# Designing a nanobody against a bacterial acylphosphatase

The target is an acylphosphatase from the Rhizobium/Agrobacterium group, possibly a single domain of the protein.

Target sequence: MQAQREIMVIHGRFDPAPFLAWIVRHARKLGLHNEIAHASGDRIELRTEGPDELLSALEMACLLGPIEAWIDTIDRNLVHEHACDPCSPAFSPPPKNAP

The site combines helical residues (W22, H26 and much of E59 to L64), a loop from G65 to A69, and a strand from W70 to D75. The binder is a 126-residue nanobody, and both chains are numbered sequentially rather than by an antibody scheme.

Starting nanobody: QVQLVESGGGLVQPGGSLRLSCAASGSISSGTKMGWYRQAPGKQRELVAHILHDGLSDYADSVKGRFTISRDNAKNTVYLQMNSLKPEDTAVYYCNEMTFYYSGGSLRLRKEDPSWGQGTQVTVSS

Predicted structure:
Amino acid sequence: MQAQREIMVIHGRFDPAPFLAWIVRHARKLGLHNEIAHASGDRIELRTEGPDELLSALEMACLLGPIEAWIDTIDRNLVHEHACDPCSPAFSPPPKNAP
Amino acid sequence: QVQLVESGGGLVQPGGSLRLSCAASGSISSGTKMGWYRQAPGKQRELVAHILHDGLSDYADSVKGRFTISRDNAKNTVYLQMNSLKPEDTAVYYCNEMTFYYSGGSLRLRKEDPSWGQGTQVTVSS
């Protein structure tokens, strides 16, 4: 299975510290690489990398969440380097809408 | 939306056990997340355990290790096994369902007005 890079965005109401701990623990169990890009009481944004099956398992762990978390939405967006991120040849950016 | 009916409460001594059931009164949608809540007199309702349809679950720290949530999807029923009960567990226990669906690649909470049943009373007292 090919690894994918995704941005997962979680919207809801929660305490970000225990939710981040929950996410880190479950991602470690799955062997996924992830980075926290944003964390607040209503939005967590993380960059994740791994096989789609394992990213889907992480999505389900986030849907459950720690007991105090209320989840409204989870978005999964495939990461394409915008225009040209010079650091990642493993991903191709989507074509720009301009030449 | 189906009705959810709680049962299995009662009076029990400290250290005792009870098993609560949450049964649907009709066909339920495939719920993605079920929760057991409790409300003690003068306190706000709190979630003590929740579970996804695949069995992934979590617990409030106050009940972790003593309570076990489970579900039997064929029977449309969710259970809460409560062991080593303490007086602090005295409350009315309720279950509720949160349903999620995919739209445009996003997983979204289906917005419905939650409907709480009568609950089931658990009293832990000598």

All structures and outcomes here come from computation, not from experiment. Each trial mutates the nanobody and is compared with the reference, the best design up to that point.

## G105→Q

What does G105→Q in CDR3 do? Computed binding stays about level. The glycine only grazes target R76, while the glutamine forms a backbone-to-backbone hydrogen bond with it, to no evident benefit. The starting design remains the reference.

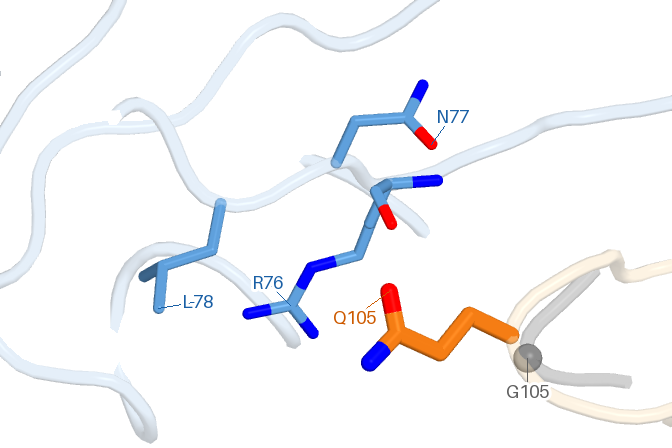
G105→Q near target R76, N77 and L78, with the old side chain gray, the new one orange and target residues blue. Each close-up shows one of several predicted models, with close polar atoms joined by dashes; the description keeps to bonds found in a majority of the models.

## H50→F, D58→M, F100→P, L109→I

How do H50→F and D58→M in CDR2 fare alongside F100→P and L109→I in CDR3? The modelled interface deteriorates sharply, leaving no reliable pose, and the set is dropped. In the reference, H50 and D58 hydrogen-bond to the backbone of target G65 and I67, respectively. Neither new side chain can do that, though the blame cannot be assigned to one mutation.

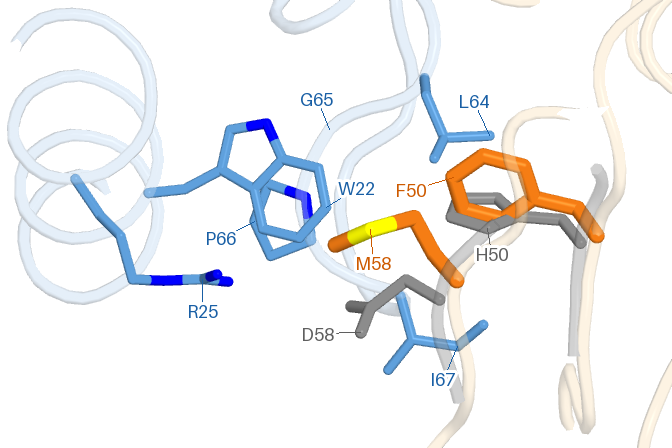
H50→F and D58→M by target W22 and L64 to I67.

## L52→F, D58→N, F100→Y, L109→I

What follows from L52→F and D58→N in CDR2, with F100→Y and L109→I in CDR3? Computed binding goes down steeply, so none is kept. Nanobody L52 normally rests on target M60 and L64, and L109 on W70 and D72. Reshaping them might spoil the fit, but without a trustworthy pose the cause is unknown.

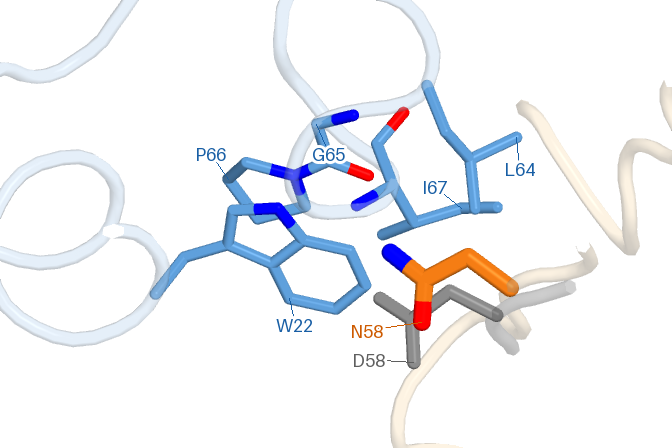
D58→N beside target W22, G65 and I67.

## L56→W, M98→F, Y102→V, S106→W

What happens when L56→W in CDR2 joins M98→F, Y102→V and S106→W in CDR3? The combination is predicted to destabilize the complex severely and is discarded. No dependable pose emerges. Bulky rings may crowd the site, and valine cannot reproduce the hydrogen bond from nanobody Y102 to target E59.

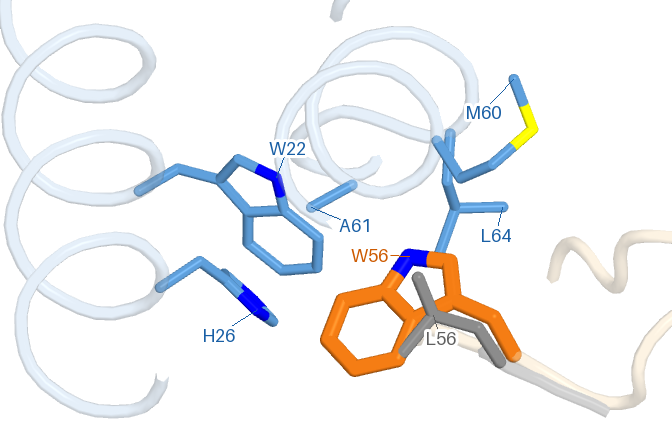
L56→W near target W22, H26, A61 and L64.

## D58→L, M98→W, Y102→K, L109→Y

How does the nanobody respond to D58→L in CDR2 plus M98→W, Y102→K and L109→Y in CDR3? The modelled interaction gets much weaker, and the reference stands. M98 and L109 both lean on target W70, where larger rings could compete for room. The pose is too uncertain to confirm this.

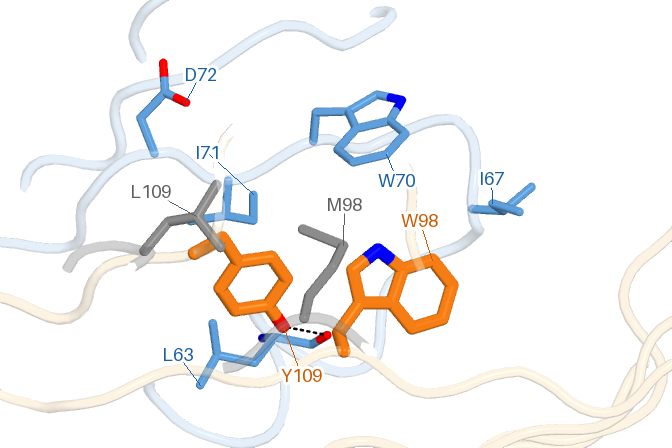
L109→Y and M98→W around target W70, I71 and D72.

## G31→Y

What is the effect of G31→Y in CDR1? Computed binding goes up, and this design becomes the reference. Glycine makes no lasting contact, whereas tyrosine packs against target M60. Aromatic rings pair well with methionine, so covering this nonpolar side chain probably explains the gain.

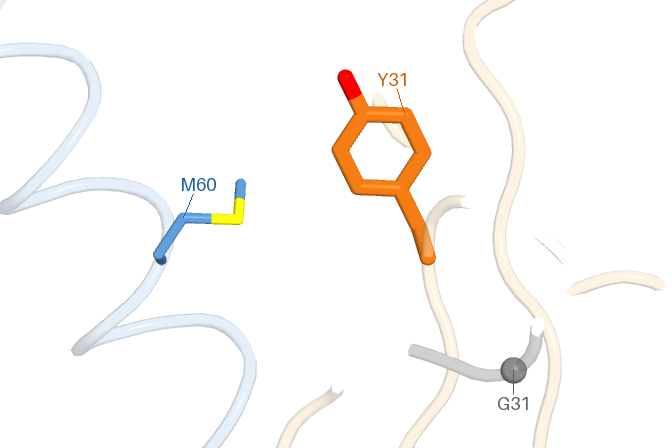
G31→Y next to target M60.

## S57→F, D58→Y, L107→P, R108→I

Where do S57→F and D58→Y in CDR2 lead when paired with L107→P and R108→I in CDR3? They are predicted to diminish binding greatly, give no credible pose and are set aside. Nanobody L107 pairs its backbone with target I74, and proline lacks the amide hydrogen for such pairing. That is one possible cause, as is the loss of D58.

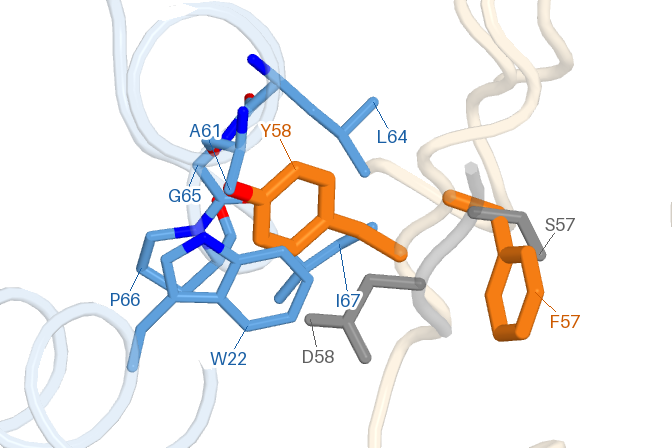
D58→Y and S57→F near target W22, L64 and I67.

## S57→L

What does S57→L in CDR2 achieve alone? The modelled interaction is essentially unchanged, so serine stays. Both side chains merely brush target W22 and L64, suggesting a peripheral position. Neighbouring nanobody D58 gains packing on target I67 without altering the result.

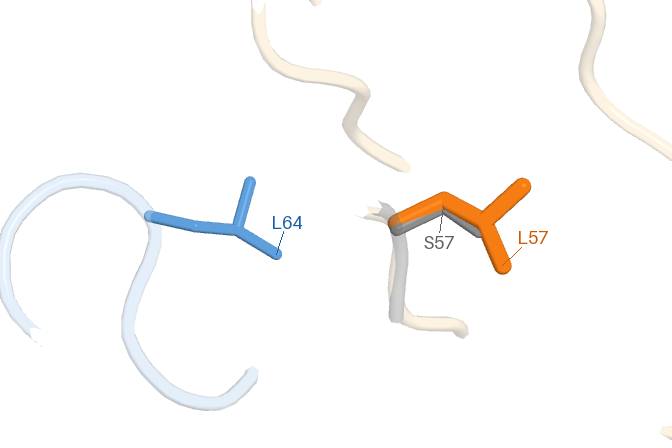
S57→L beside target L64.

## D58→L, S106→D, L109→G, K111→R

What comes of D58→L in CDR2 with S106→D, L109→G and K111→R in CDR3? Computed binding falls a long way, with no convincing pose, and the reference holds. Nanobody S106 hydrogen-bonds to target D75, which could repel an aspartate, and glycine at 109 removes the side chain lying on target W70. Either could add to the effect of replacing D58.

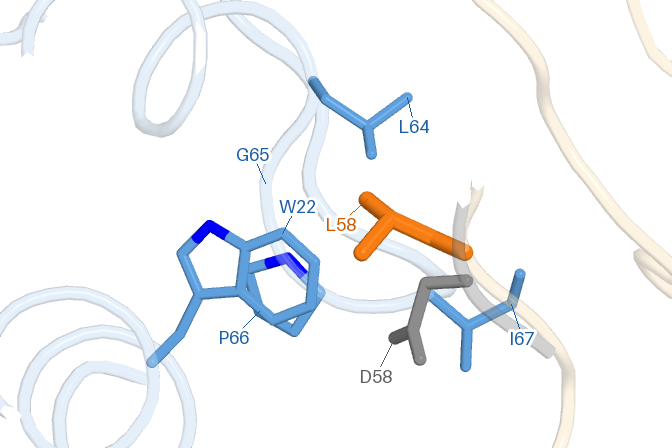
D58→L by target W22 and L64 to I67.

## Y31→F, K33→S, S57→I, D58→S

How do Y31→F and K33→S in CDR1 combine with S57→I and D58→S in CDR2? The modelled interface deteriorates drastically, and all are rejected. Nanobody K33 hydrogen-bonds to the backbone of target L63 and L64, which serine is probably too short to reach. With the pose unresolved, this remains a conjecture.

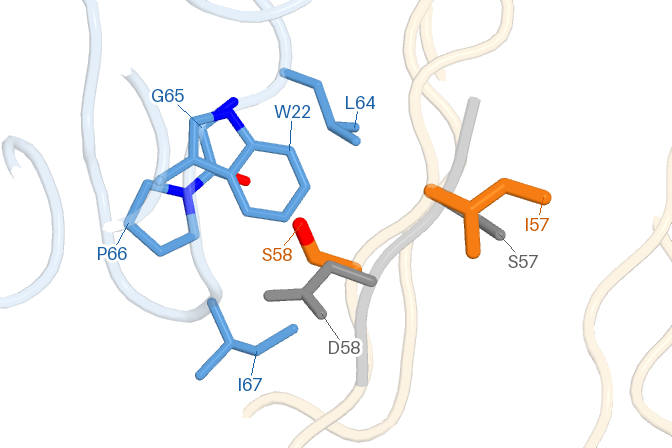
D58→S and S57→I near target W22, L64 and I67.

## D58→R

What does D58→R in CDR2 do by itself? It is predicted to destabilize the complex strongly, so aspartate is retained. Arginine still packs on target W22 and adds L64, but loses the hydrogen bond to the I67 backbone and brings positive charge close to target R25. Nanobody H50 also loses its bond to G65, while K33 and L56 give up some packing.

A new contact between nanobody P114 and target W70 does not compensate. The lost bond to I67 may also figure in the earlier trials that replace D58, although none isolates it.

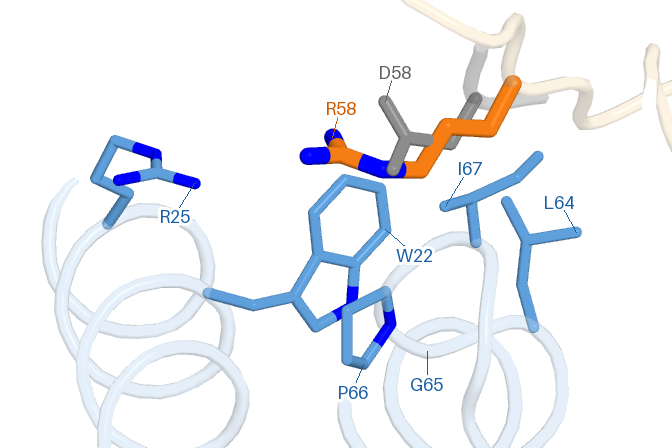
D58→R among target W22, R25, G65 and I67.

## L107→I

Does L107→I in CDR3 make a difference? Computed binding hardly moves, and leucine is kept. Isoleucine preserves the packing on target L63 and the backbone bond to I74, and adds packing on I74. Either aliphatic shape seems to serve.

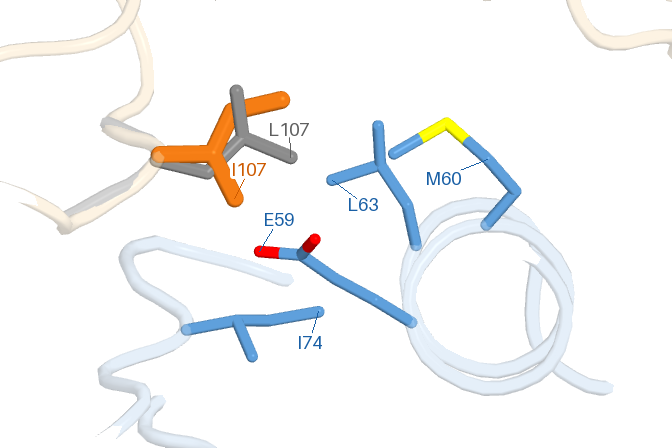
L107→I near target L63 and I74.

## Y102→R

How does Y102→R in CDR3 compare? The modelled interaction is about as strong as before, leaving the reference in place. A salt bridge to target E59 replaces tyrosine's hydrogen bond and packing there. Elsewhere, nanobody G105 bonds to the backbone of target R76 and L107 packs on E59, but L52 loses target L63. These exchanges appear to cancel.

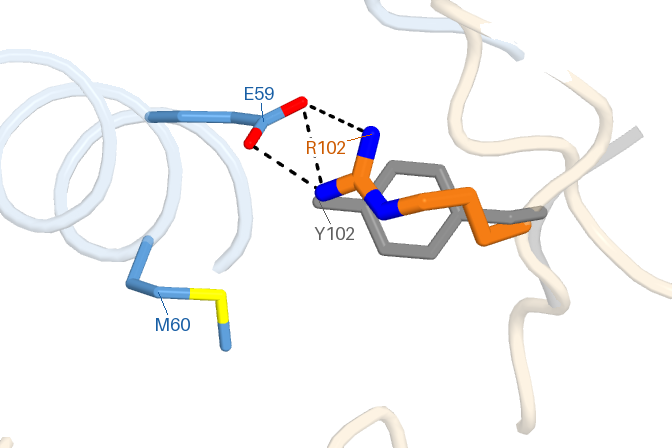
Y102→R beside target E59 and M60.

## H50→P

What results from H50→P in CDR2? The modelled interaction gets weaker, and histidine stays. Proline keeps the packing on target L64 and I67 but cannot donate a hydrogen bond to the G65 backbone. Nanobody D58 loses its bond to I67 and Y31 its contact with M60, suggesting that H50 helps seat the wider interface.

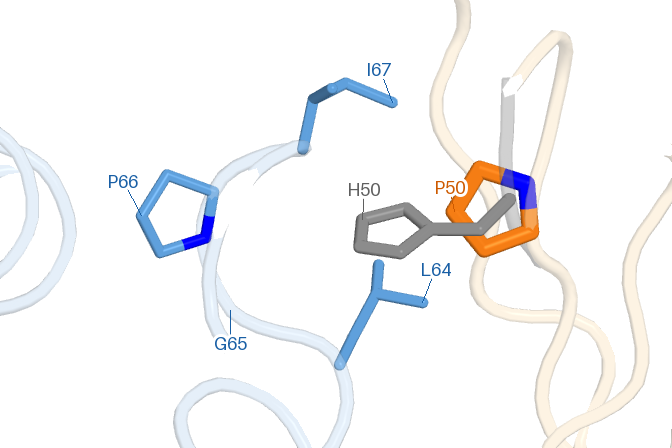
H50→P against target L64 to I67.

## I28→L, F100→Y, S106→T, K111→R

What does I28→L in CDR1 bring together with F100→Y, S106→T and K111→R in CDR3? The modelled interface improves, and all pass into the new reference. Where F100 packs on target L63, tyrosine also packs on I71 and hydrogen-bonds to its backbone. T106 keeps serine's bond to target D75 and adds packing on T73 and D75.

Positions 28 and 111 make no persistent contact before or after. Y100 and T106 are therefore the likelier contributors, but neither is tested alone.

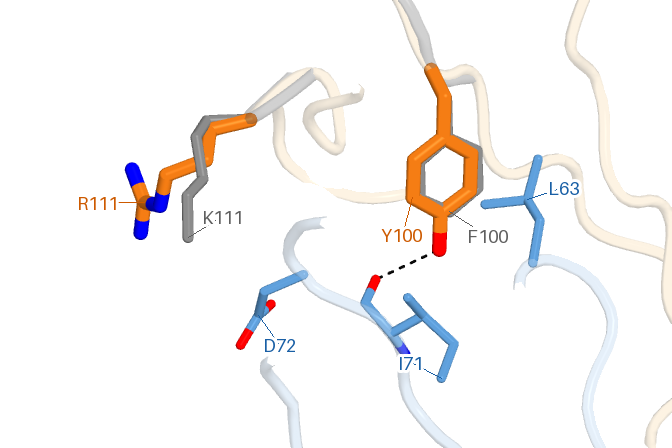
F100→Y and K111→R, drawn with target L63, I71 and D72.

## S30→R

What is the consequence of S30→R in CDR1? Computed binding holds steady, and the mutation is not adopted. Neither residue keeps in touch with the target, so the added charge apparently finds no partner.

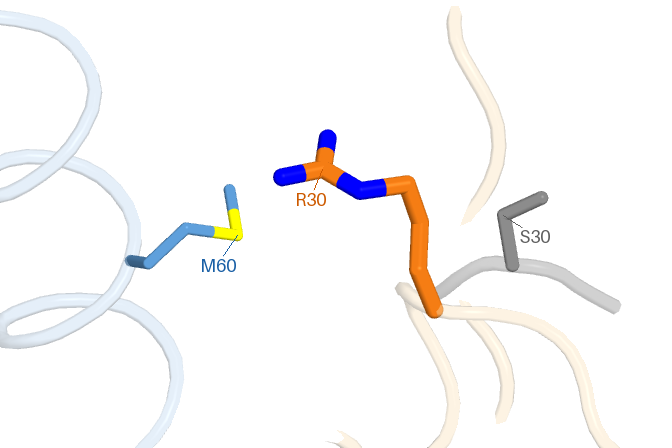
S30→R, drawn with target M60.

## H50→L, I51→V, Y100→V, R108→K

How do H50→L and I51→V in CDR2 perform with Y100→V and R108→K in CDR3? They are predicted to diminish binding heavily and are not carried forward. The pose shifts: L50 lies on target W22, P66 and I67 without the bond to G65, and V100 moves to M60 and L64, losing I71. V51 gives up a faint contact with L64, and position 108 leaves T73.

Nanobody K33 also loses its bond to target L63. New contacts, including a salt bridge from nanobody D54 to target K29, seem a poor substitute for the lost backbone bonds.

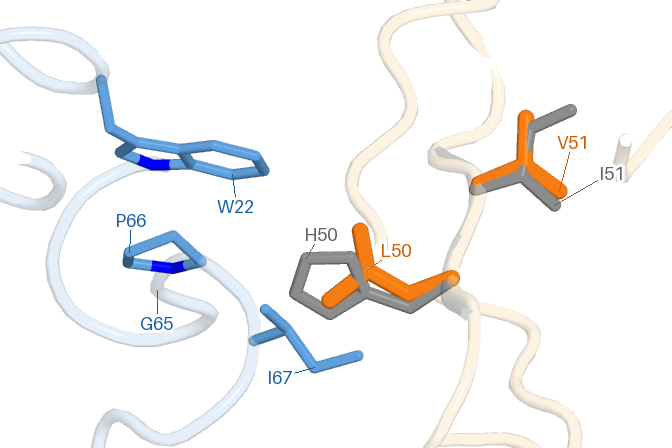
H50→L and I51→V near target W22 and G65 to I67.

## L52→T

What does L52→T in CDR2 change? Computed binding goes down, so leucine remains. Leucine spans target M60, L63 and L64, while threonine reaches only L64. The shorter, more polar side chain probably leaves this hydrophobic patch poorly covered.

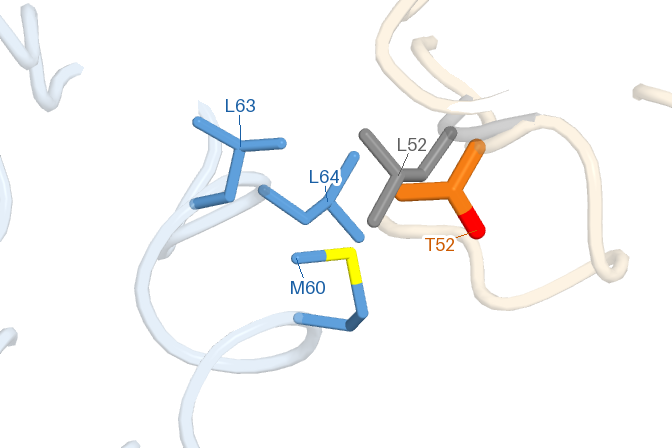
L52→T facing target M60, L63 and L64.

## K33→M, I51→Y, D58→W, T106→Y

What follows K33→M in CDR1, I51→Y and D58→W in CDR2, and T106→Y in CDR3? The modelled interaction becomes far weaker, no pose can be trusted, and the reference is unchanged. Methionine lacks the amine that bonds to the target's L63 and L64 backbone, and the new rings may not fit. Their separate effects are unknown.

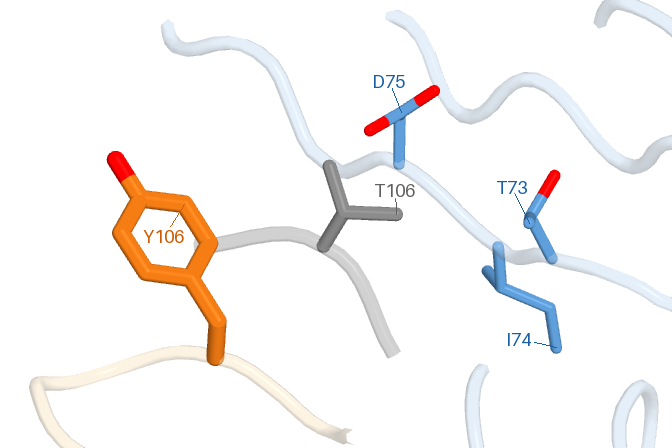
T106→Y beside target T73, I74 and D75.

## The final design

The best design carries I28→L, G31→Y, F100→Y, S106→T and K111→R. Its computed binding exceeds that of the start, and its interface is modelled with confidence.

Final nanobody: QVQLVESGGGLVQPGGSLRLSCAASGSLSSYTKMGWYRQAPGKQRELVAHILHDGLSDYADSVKGRFTISRDNAKNTVYLQMNSLKPEDTAVYYCNEMTYYYSGGTLRLRREDPSWGQGTQVTVSS

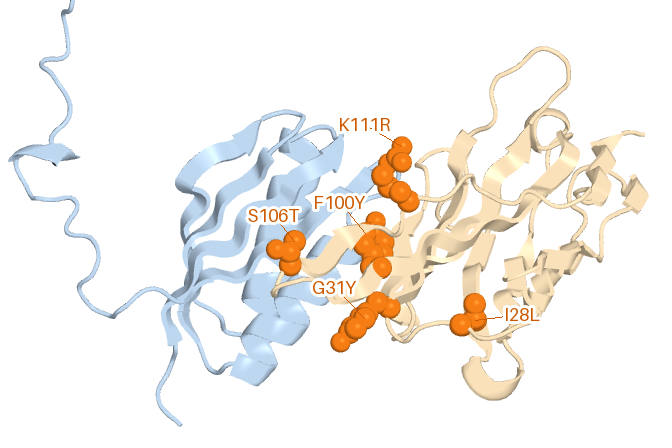
The whole final complex, with the target pale blue, the nanobody pale orange and side chains that differ from the start as orange spheres.

## What this target wants from a binder

The predictions favor hydrophobic cover for target M60, L63 and L64, supplied by nanobody Y31, L52 and L56. Around this patch, they favor keeping the side chains that bond to the target's backbone: K33 to L63 and L64, H50 to G65, D58 to I67, and Y100 to I71. Single mutations support Y31, H50, L52 and D58 most directly.

Along the target strand, the favored designs pair the backbones of nanobody 107 and 109 with I74 and D72, lay M98 and L109 on W70, and offer D75 a small hydroxyl side chain at 106. Leucine or isoleucine suits 107, and tyrosine or arginine at 102 can engage target E59.

The predictions disfavor arginine at 58 near target R25, proline at 50, threonine at 52, and changing several contact residues at once when that sacrifices backbone bonds. The larger side chains tried at 30, 57 and 105 bring no predicted advantage.